Designing a nanobody against a class I cytochrome c

The target was a class I cytochrome c from Bacillales, a member of a family of small, heme-bearing electron carriers. The site lay mostly on two stretches of loop, together with a short piece of helix.

Target sequence: MKKRLLIASLALLTLGACSNDDQATKNKHNKQNTEAADSLYKQNCARCHGVDLQGNIGPSLQKIGSKYSAKEIKGIIENGRNGMPGGILTGGDAKLLGEWLQKNYK

The binder was a nanobody (VHH) of 124 residues.

Starting sequence: QVQLVESGGGLVQAGDSLTLSCAASGRTSGIVMMGWFRQHPGKEREFVASITWIGDITYYADSVKGRFTISRDDVKNMVYLQMNSLKPEDTAVYYCAALRLEVSGSRRSLTFYWGQGTQVTVSS

Computed backbone of the complex, before any changes:
Amino acid sequence: MKKRLLIASLALLTLGACSNDDQATKNKHNKQNTEAADSLYKQNCARCHGVDLQGNIGPSLQKIGSKYSAKEIKGIIENGRNGMPGGILTGGDAKLLGEWLQKNYK
Amino acid sequence: QVQLVESGGGLVQAGDSLTLSCAASGRTSGIVMMGWFRQHPGKEREFVASITWIGDITYYADSVKGRFTISRDDVKNMVYLQMNSLKPEDTAVYYCAALRLEVSGSRRSLTFYWGQGTQVTVSS
């Protein structure tokens, strides 16, 4: 009955498949997205817009989600606006940050 | 490297005016914004005013709106801060800052450059 070494190998595959657990994957992605957005903001935006989004050399972002959609914020990040250069972040990072800003700063 | 040199600080009375100047030199192509910060004794550096290099769009801290005016001369790479109706609360070391777009391959990032600071003291 120990010829179920394929089961031990399948158990190693199920440990790999734990990465396919839809519930654990969702919770990990949600936590990773929130932490990633906070880190992206602090590394790329906070020096100009403030650690608390209160403004610094650039304007306050504390109400930016009331003014723009997530897609519009992504576009501003990628293309620039009013002397803020575009392209500091692009693609998935800009999308993540745009969604985070829109959701959390209204 | 961007080098920033401030001038125009000093001791004045409440209600007086001062003009600060900042000269930028070195790798000034790529500057996208310049501005002024100040540091009160025992506090962190705080934003005062900024101006974009393109479009001359200005931003001000609430505490200085209506009293301070930022302007620039793009030919000379100079930025100015006109400070009117000075208050004792405006006493601080004032720093010029430049924000430069750094491009390396496809990477784009923003770097702050700082002057040495100039003291402004407003006595009551």

Residues are numbered sequentially along each chain, without an antibody numbering scheme. Nothing was measured at the bench, and all structures and effects on binding were computed.

The target's helix supplied R47 and C48, one loop ran from N56 to P59, and the other included N82, G83 and P85 to I88. In the starting model, the binder's M33, F37, F47 and S50 gathered around target I57, while its CDR2 reached both loops and its CDR3 spanned the helix and the second loop. Both chains began with an isoleucine at position 57. Each trial was made on the running best, initially the starting design.

1. Affinity for the target following M33→A/I57→A, with the running best as reference, was predicted to decrease sharply. In the binder, M33 of CDR1 had rested against target I57, and I57 of CDR2 against target N82. The variant had no reliable docked position, so its contacts could not be read. Alanine reduces each side chain to a methyl group, which probably removed packing from both target loops at once. The edits were discarded.

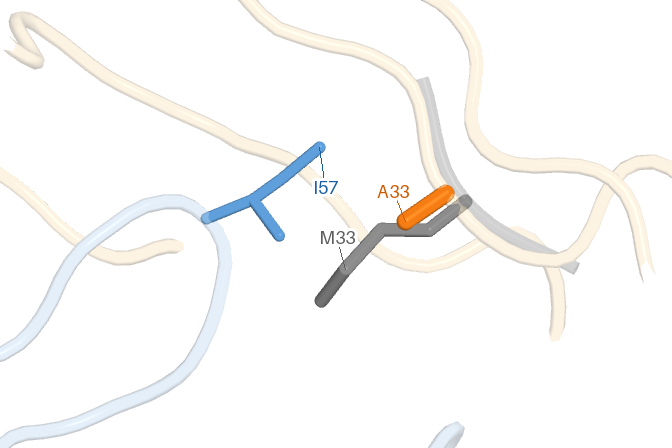
The binder's M33→A edit beside target I57, with the old side chain in gray, the new one in orange and target residues in blue. Here and below, any dashes link polar atoms that lie close in one sampled model; only those that persist from model to model count as bonds in the text.

2. The L99→G/L101→M variant was expected to bind far less tightly than the running best. These CDR3 leucines had lain against target C48 and P85, respectively, and the model could not place the variant with confidence. Glycine removes a side chain and loosens the backbone, while methionine stays nonpolar but is more flexible than leucine. Either change might have unsettled CDR3, and neither was kept.

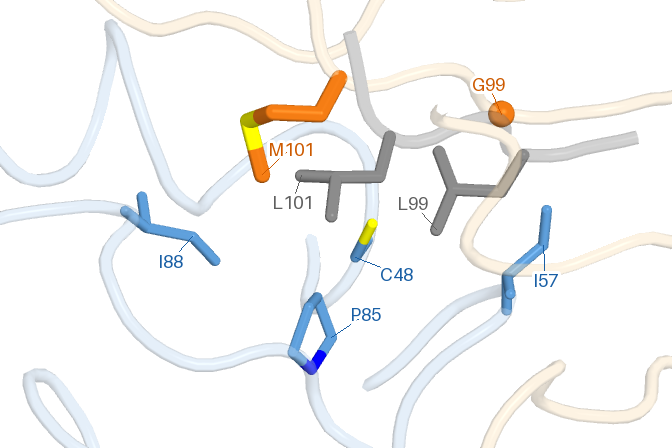
The binder's L99→G/L101→M edits with target C48, I57, P85 and I88.

3. Introducing L101→W/F112→L into the binder greatly lowered its predicted affinity. Binder L101 had touched target P85, while F112, also in CDR3, had bridged target R47, C48 and I57. No dependable complex emerged. Leucine may have been too small to span the helix and the first loop, or tryptophan too bulky beside the proline. The starting design remained the running best.

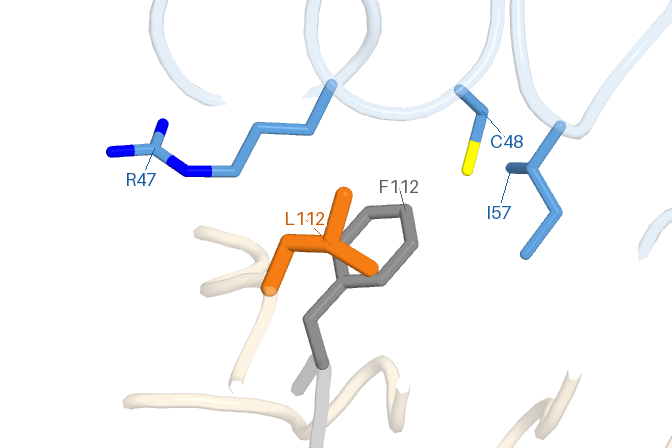
The binder's F112→L edit with target R47, C48 and I57.

4. With S50→D/Y59→A, computed affinity fell far below that of the running best. In CDR2, S50 had packed against target I57 and hydrogen-bonded to its backbone, and Y59 had leaned on target P59. The variant's placement was uncertain. Aspartate would put a charge in largely nonpolar surroundings, and alanine would remove the ring that covered the proline. Both were plausible costs, and the pair was dropped.

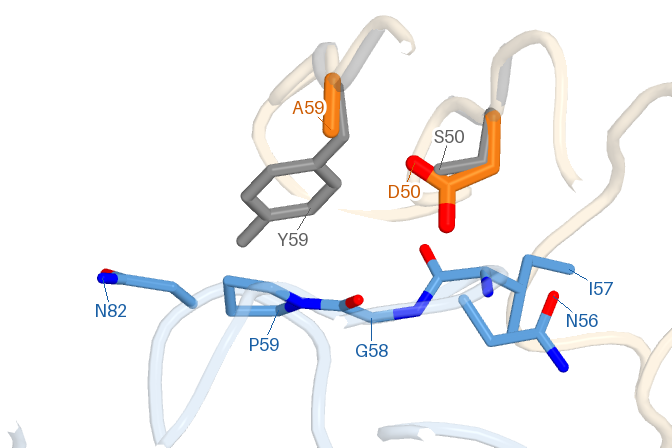
The binder's S50→D/Y59→A edits, overlaid on the earlier design's pose, with target N56 to P59 and N82.

5. The S50→N/L110→D variant was predicted to bind much more weakly than the running best. Binder L110, in CDR3, had nestled against target P85 and I88, with its backbone hydrogen-bonded to target R47. Again the model found no convincing arrangement. Aspartate is a poor partner for proline and isoleucine, and asparagine, although neutral, may have been too large for the serine's place beside target I57. Neither edit was retained.

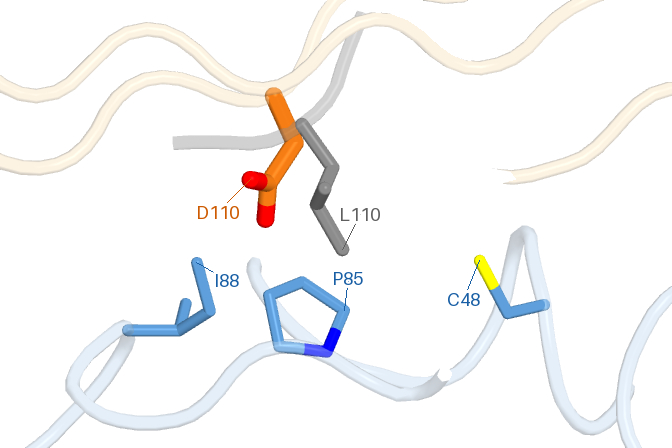
The binder's L110→D edit, overlaid on the earlier design's pose, with target C48, P85 and I88.

6. Introducing L99→F/L110→V cut the modelled affinity steeply. The binder's leucines had met target C48 from position 99 and target P85 and I88 from position 110, but the variant could not be docked reliably. Both replacements were hydrophobic, which suggested that shape also mattered. Phenylalanine might have crowded the helix, or the shorter valine might have fallen short of the loop. The running best was unchanged.

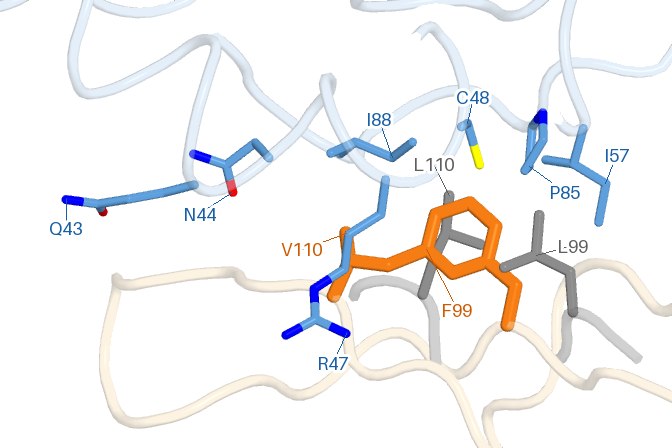
The binder's L99→F/L110→V edits with target residues including R47, C48, I57, P85 and I88.

7. Affinity following M34→V/Y59→R was predicted to increase over the running best. Binder M34, in CDR1, had only grazed target I57, and V34 made no lasting contact. Whereas Y59 had simply rested on target P59, R59 lay along G58 and P59 and hydrogen-bonded to the backbone of target N56, I57 and G58. Arginine's long chain ends in a group rich in hydrogen-bond donors, well suited to a loop's exposed carbonyl oxygens. This was the likelier source of the gain, though an indirect effect of V34 could not be excluded. Both edits entered the running best.

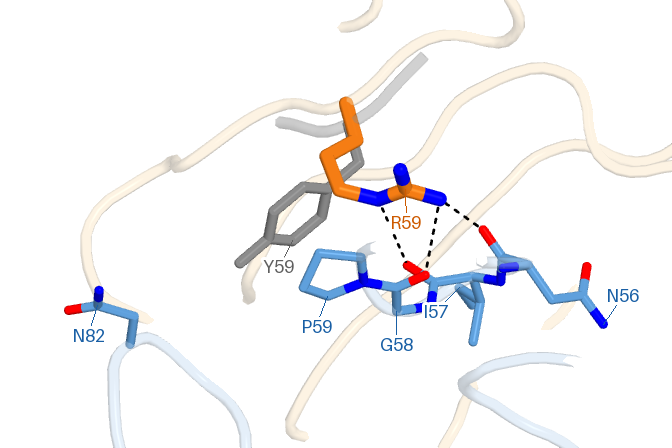
The binder's Y59→R edit with target N56 to P59 and N82.

8. The S109→R/L110→Y variant was expected to bind far less tightly than the running best. In CDR3, S109 had brushed target I88, and R109 found no stable partner. Y110 still covered target P85 and I88, but the backbone hydrogen bond to target R47 disappeared, and binder F112 lost touch with target C48. The larger side chains may have shifted CDR3 away from the helix. The edits were set aside.

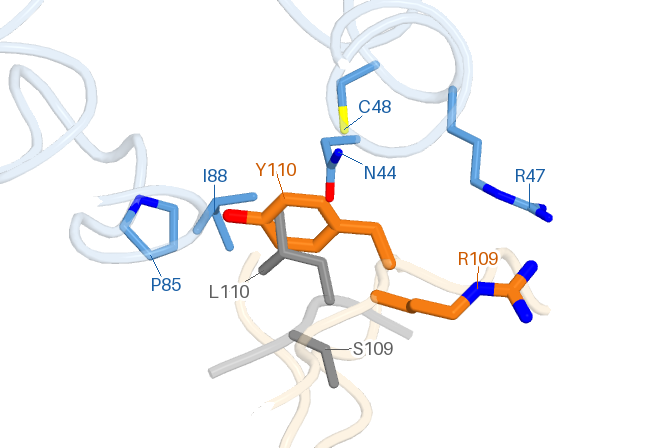
The binder's S109→R/L110→Y edits with target N44, R47, C48, P85 and I88.

9. Introducing I31→V/R59→Y lowered the binder's predicted affinity. Position 31, in CDR1, had no persistent target contact with either side chain. The restored tyrosine packed against target P59 but gave up the contact with G58 and the hydrogen bonds to the loop backbone. This supported the inference that arginine had driven the gain in trial 7, and the running best kept I31 and R59.

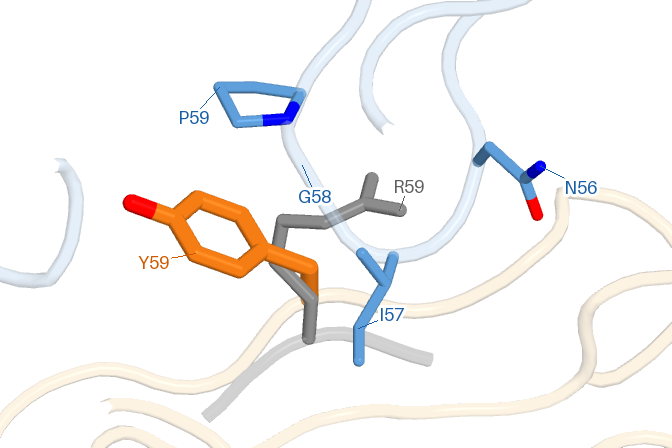
The binder's R59→Y edit with target N56, I57, G58 and P59.

10. Computed affinity following L101→T/R108→L decreased relative to the running best. Binder T101 still touched target P85, albeit with a smaller, more polar side chain. R108, in CDR3, had hydrogen-bonded to the backbone of target G86 and lain against G87, whereas L108 met I88 instead. Glycines leave their backbone accessible, and the new nonpolar contact may not have repaid the lost hydrogen bond. Neither edit was carried forward.

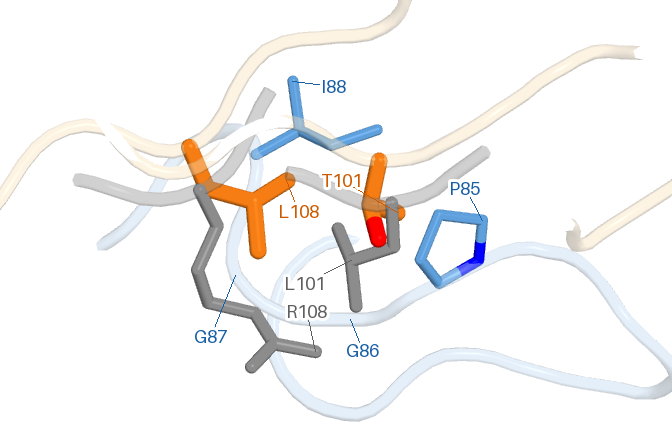
The binder's L101→T/R108→L edits with target P85, G86, G87 and I88.

11. The L99→I/F112→W variant was predicted to bind more tightly than the running best. Binder L99 had touched target C48, whereas I99 packed against target I57. W112 kept the phenylalanine's partners, target R47, C48 and I57, while offering them a broader ring. Together the edits probably filled the space between helix and loop more snugly. The backbone hydrogen bond from binder L110 to target R47 was lost, so its absence alone was unlikely to explain trial 8. This variant became the running best.

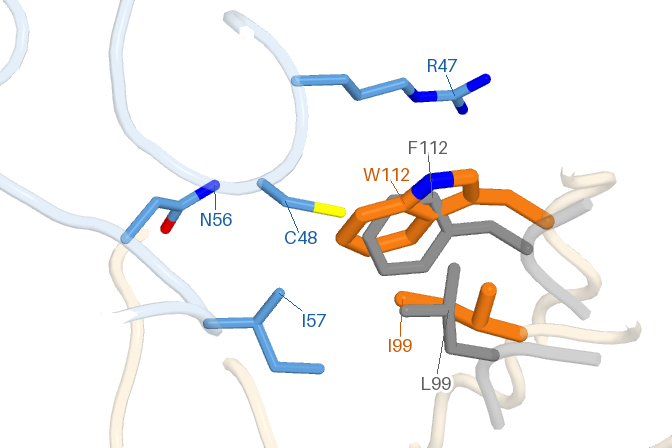
The binder's L99→I/F112→W edits with target R47, C48, N56 and I57.

12. Introducing S50→Y/R59→H greatly reduced the expected affinity. Binder S50 and R59 had both hydrogen-bonded to the backbone of the target's first loop, and without them the model settled on no trustworthy complex. Tyrosine probably overfilled the serine's space, while histidine lacks arginine's reach. As in trials 4 and 5, a larger residue at position 50 accompanied an uncertain placement, though always with a second edit present. The pair was rejected.

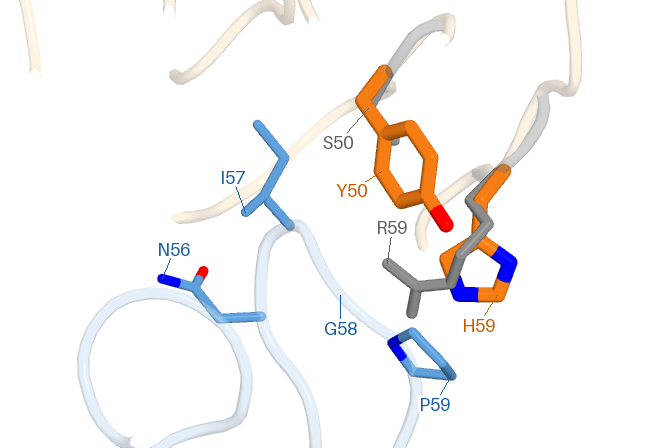
The binder's S50→Y/R59→H edits, overlaid on the earlier design's pose, with target N56 to P59.

13. With R59→G/L101→F, predicted affinity dropped far below that of the running best. Binder G59 kept none of the arginine's contacts with target N56 to P59. F101 retained target P85 and also reached I88, but binder R108 lost its hydrogen bond to target G86, and framework F37 parted from target N56. The hold on both loops thus appeared to loosen despite the added aromatic contact. Both edits were discarded.

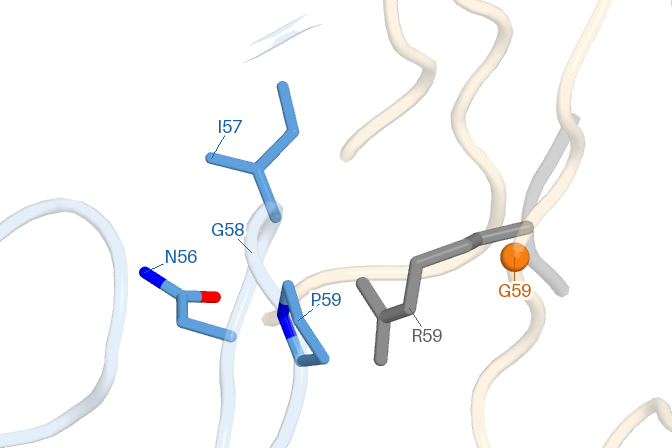
The binder's R59→G edit with target N56, I57, G58 and P59.

14. The W53→L/I57→F variant was expected to bind more tightly than the running best. Neither tryptophan nor leucine at binder position 53, in CDR2, made sustained contact with the target. Binder F57 packed against target N82, as the isoleucine had, and binder L110 lost its contact with target P85. The contacts did not explain the gain, although a flat ring might sit better against the asparagine's amide. Both edits joined the running best.

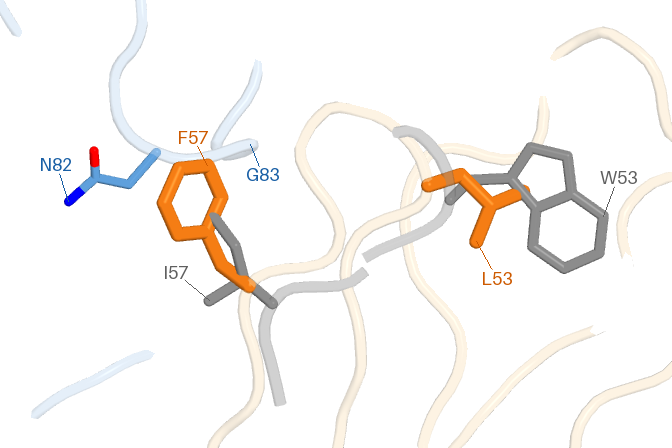
The binder's W53→L/I57→F edits with target N82 and G83.

15. Introducing R59→Y/W112→F lowered the modelled affinity. Binder Y59 rested on target P59 and this time hydrogen-bonded to the backbone of target N82, but it lost the arginine's bonds to N56, I57 and G58. Binder F112 held target R47 and C48 but no longer reached target I57. Both reversions reduced contact with the first loop, and the new hydrogen bond apparently did not compensate. R59 and W112 stayed.

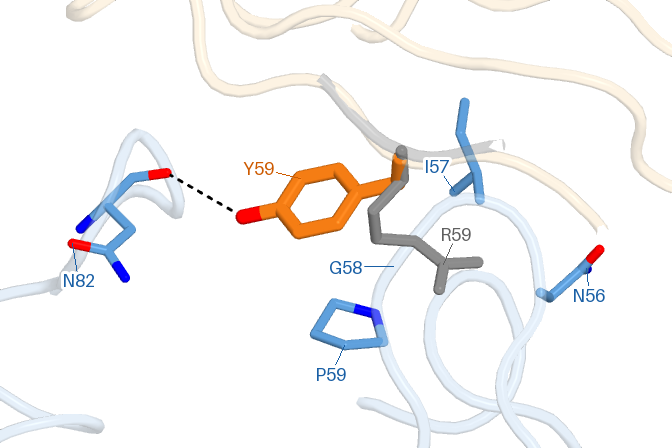
The binder's R59→Y edit with target N56 to P59 and N82.

16. Affinity following F57→K/R59→L was predicted to decrease from that of the running best. Binder K57 still lay against target N82, now with a flexible, charged chain. L59 preserved the packing against target G58 and P59, but its side chain could form no hydrogen bonds. This suggested that arginine offered more than packing, although the lysine may have shared in the loss. Neither edit was adopted.

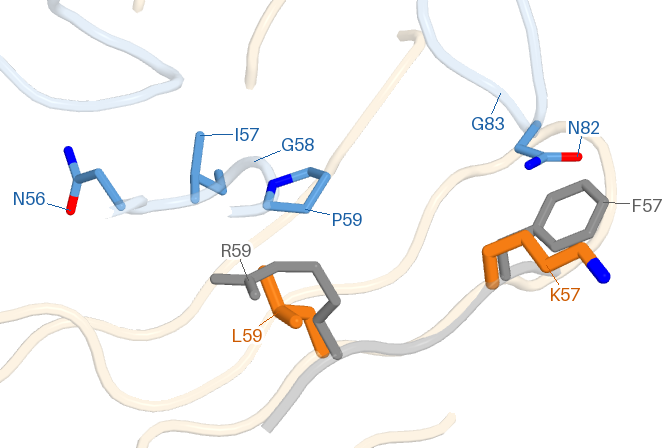
The binder's F57→K/R59→L edits with target N56 to P59, N82 and G83.

The overall best was the design from trial 14, carrying M34→V/W53→L/I57→F/Y59→R/L99→I/F112→W. Its interface was modelled with confidence, and it was predicted to bind far more tightly than the starting design.

Final sequence: QVQLVESGGGLVQAGDSLTLSCAASGRTSGIVMVGWFRQHPGKEREFVASITLIGDFTRYADSVKGRFTISRDDVKNMVYLQMNSLKPEDTAVYYCAAIRLEVSGSRRSLTWYWGQGTQVTVSS

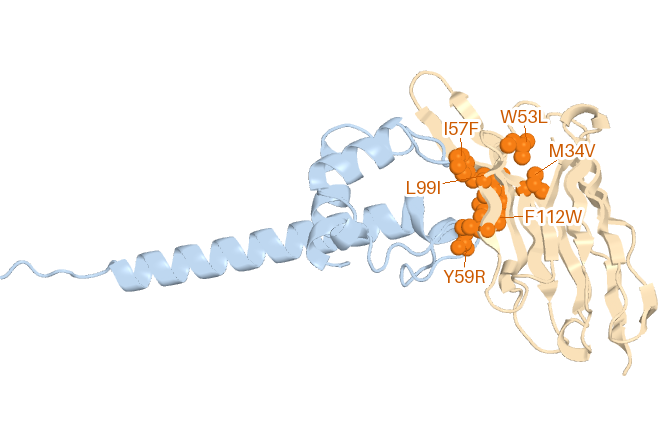
The whole final complex, with the target in pale blue, the binder in pale orange and the side chains that differ from the start as orange spheres.

For this target, the predictions favored a close nonpolar enclosure of target I57, built from binder M33, F37, F47, I99 and W112, with the tryptophan also covering target R47 and C48. They favored hydrogen bonds to exposed loop backbone, supplied by a small serine at binder position 50 and long arginines at 59 and 108. Along the target's second loop, the preferred design placed binder F57 against N82, T52 against G83, V32 and L101 against P85, and L110 against I88.

The predictions argued against enlarging binder S50, replacing either of those arginines, exchanging L101 or L110 even for other hydrophobic residues, and shrinking the side chains that enclosed target I57. Because edits were always tried in pairs, these preferences remained inferences, best supported for arginine at position 59.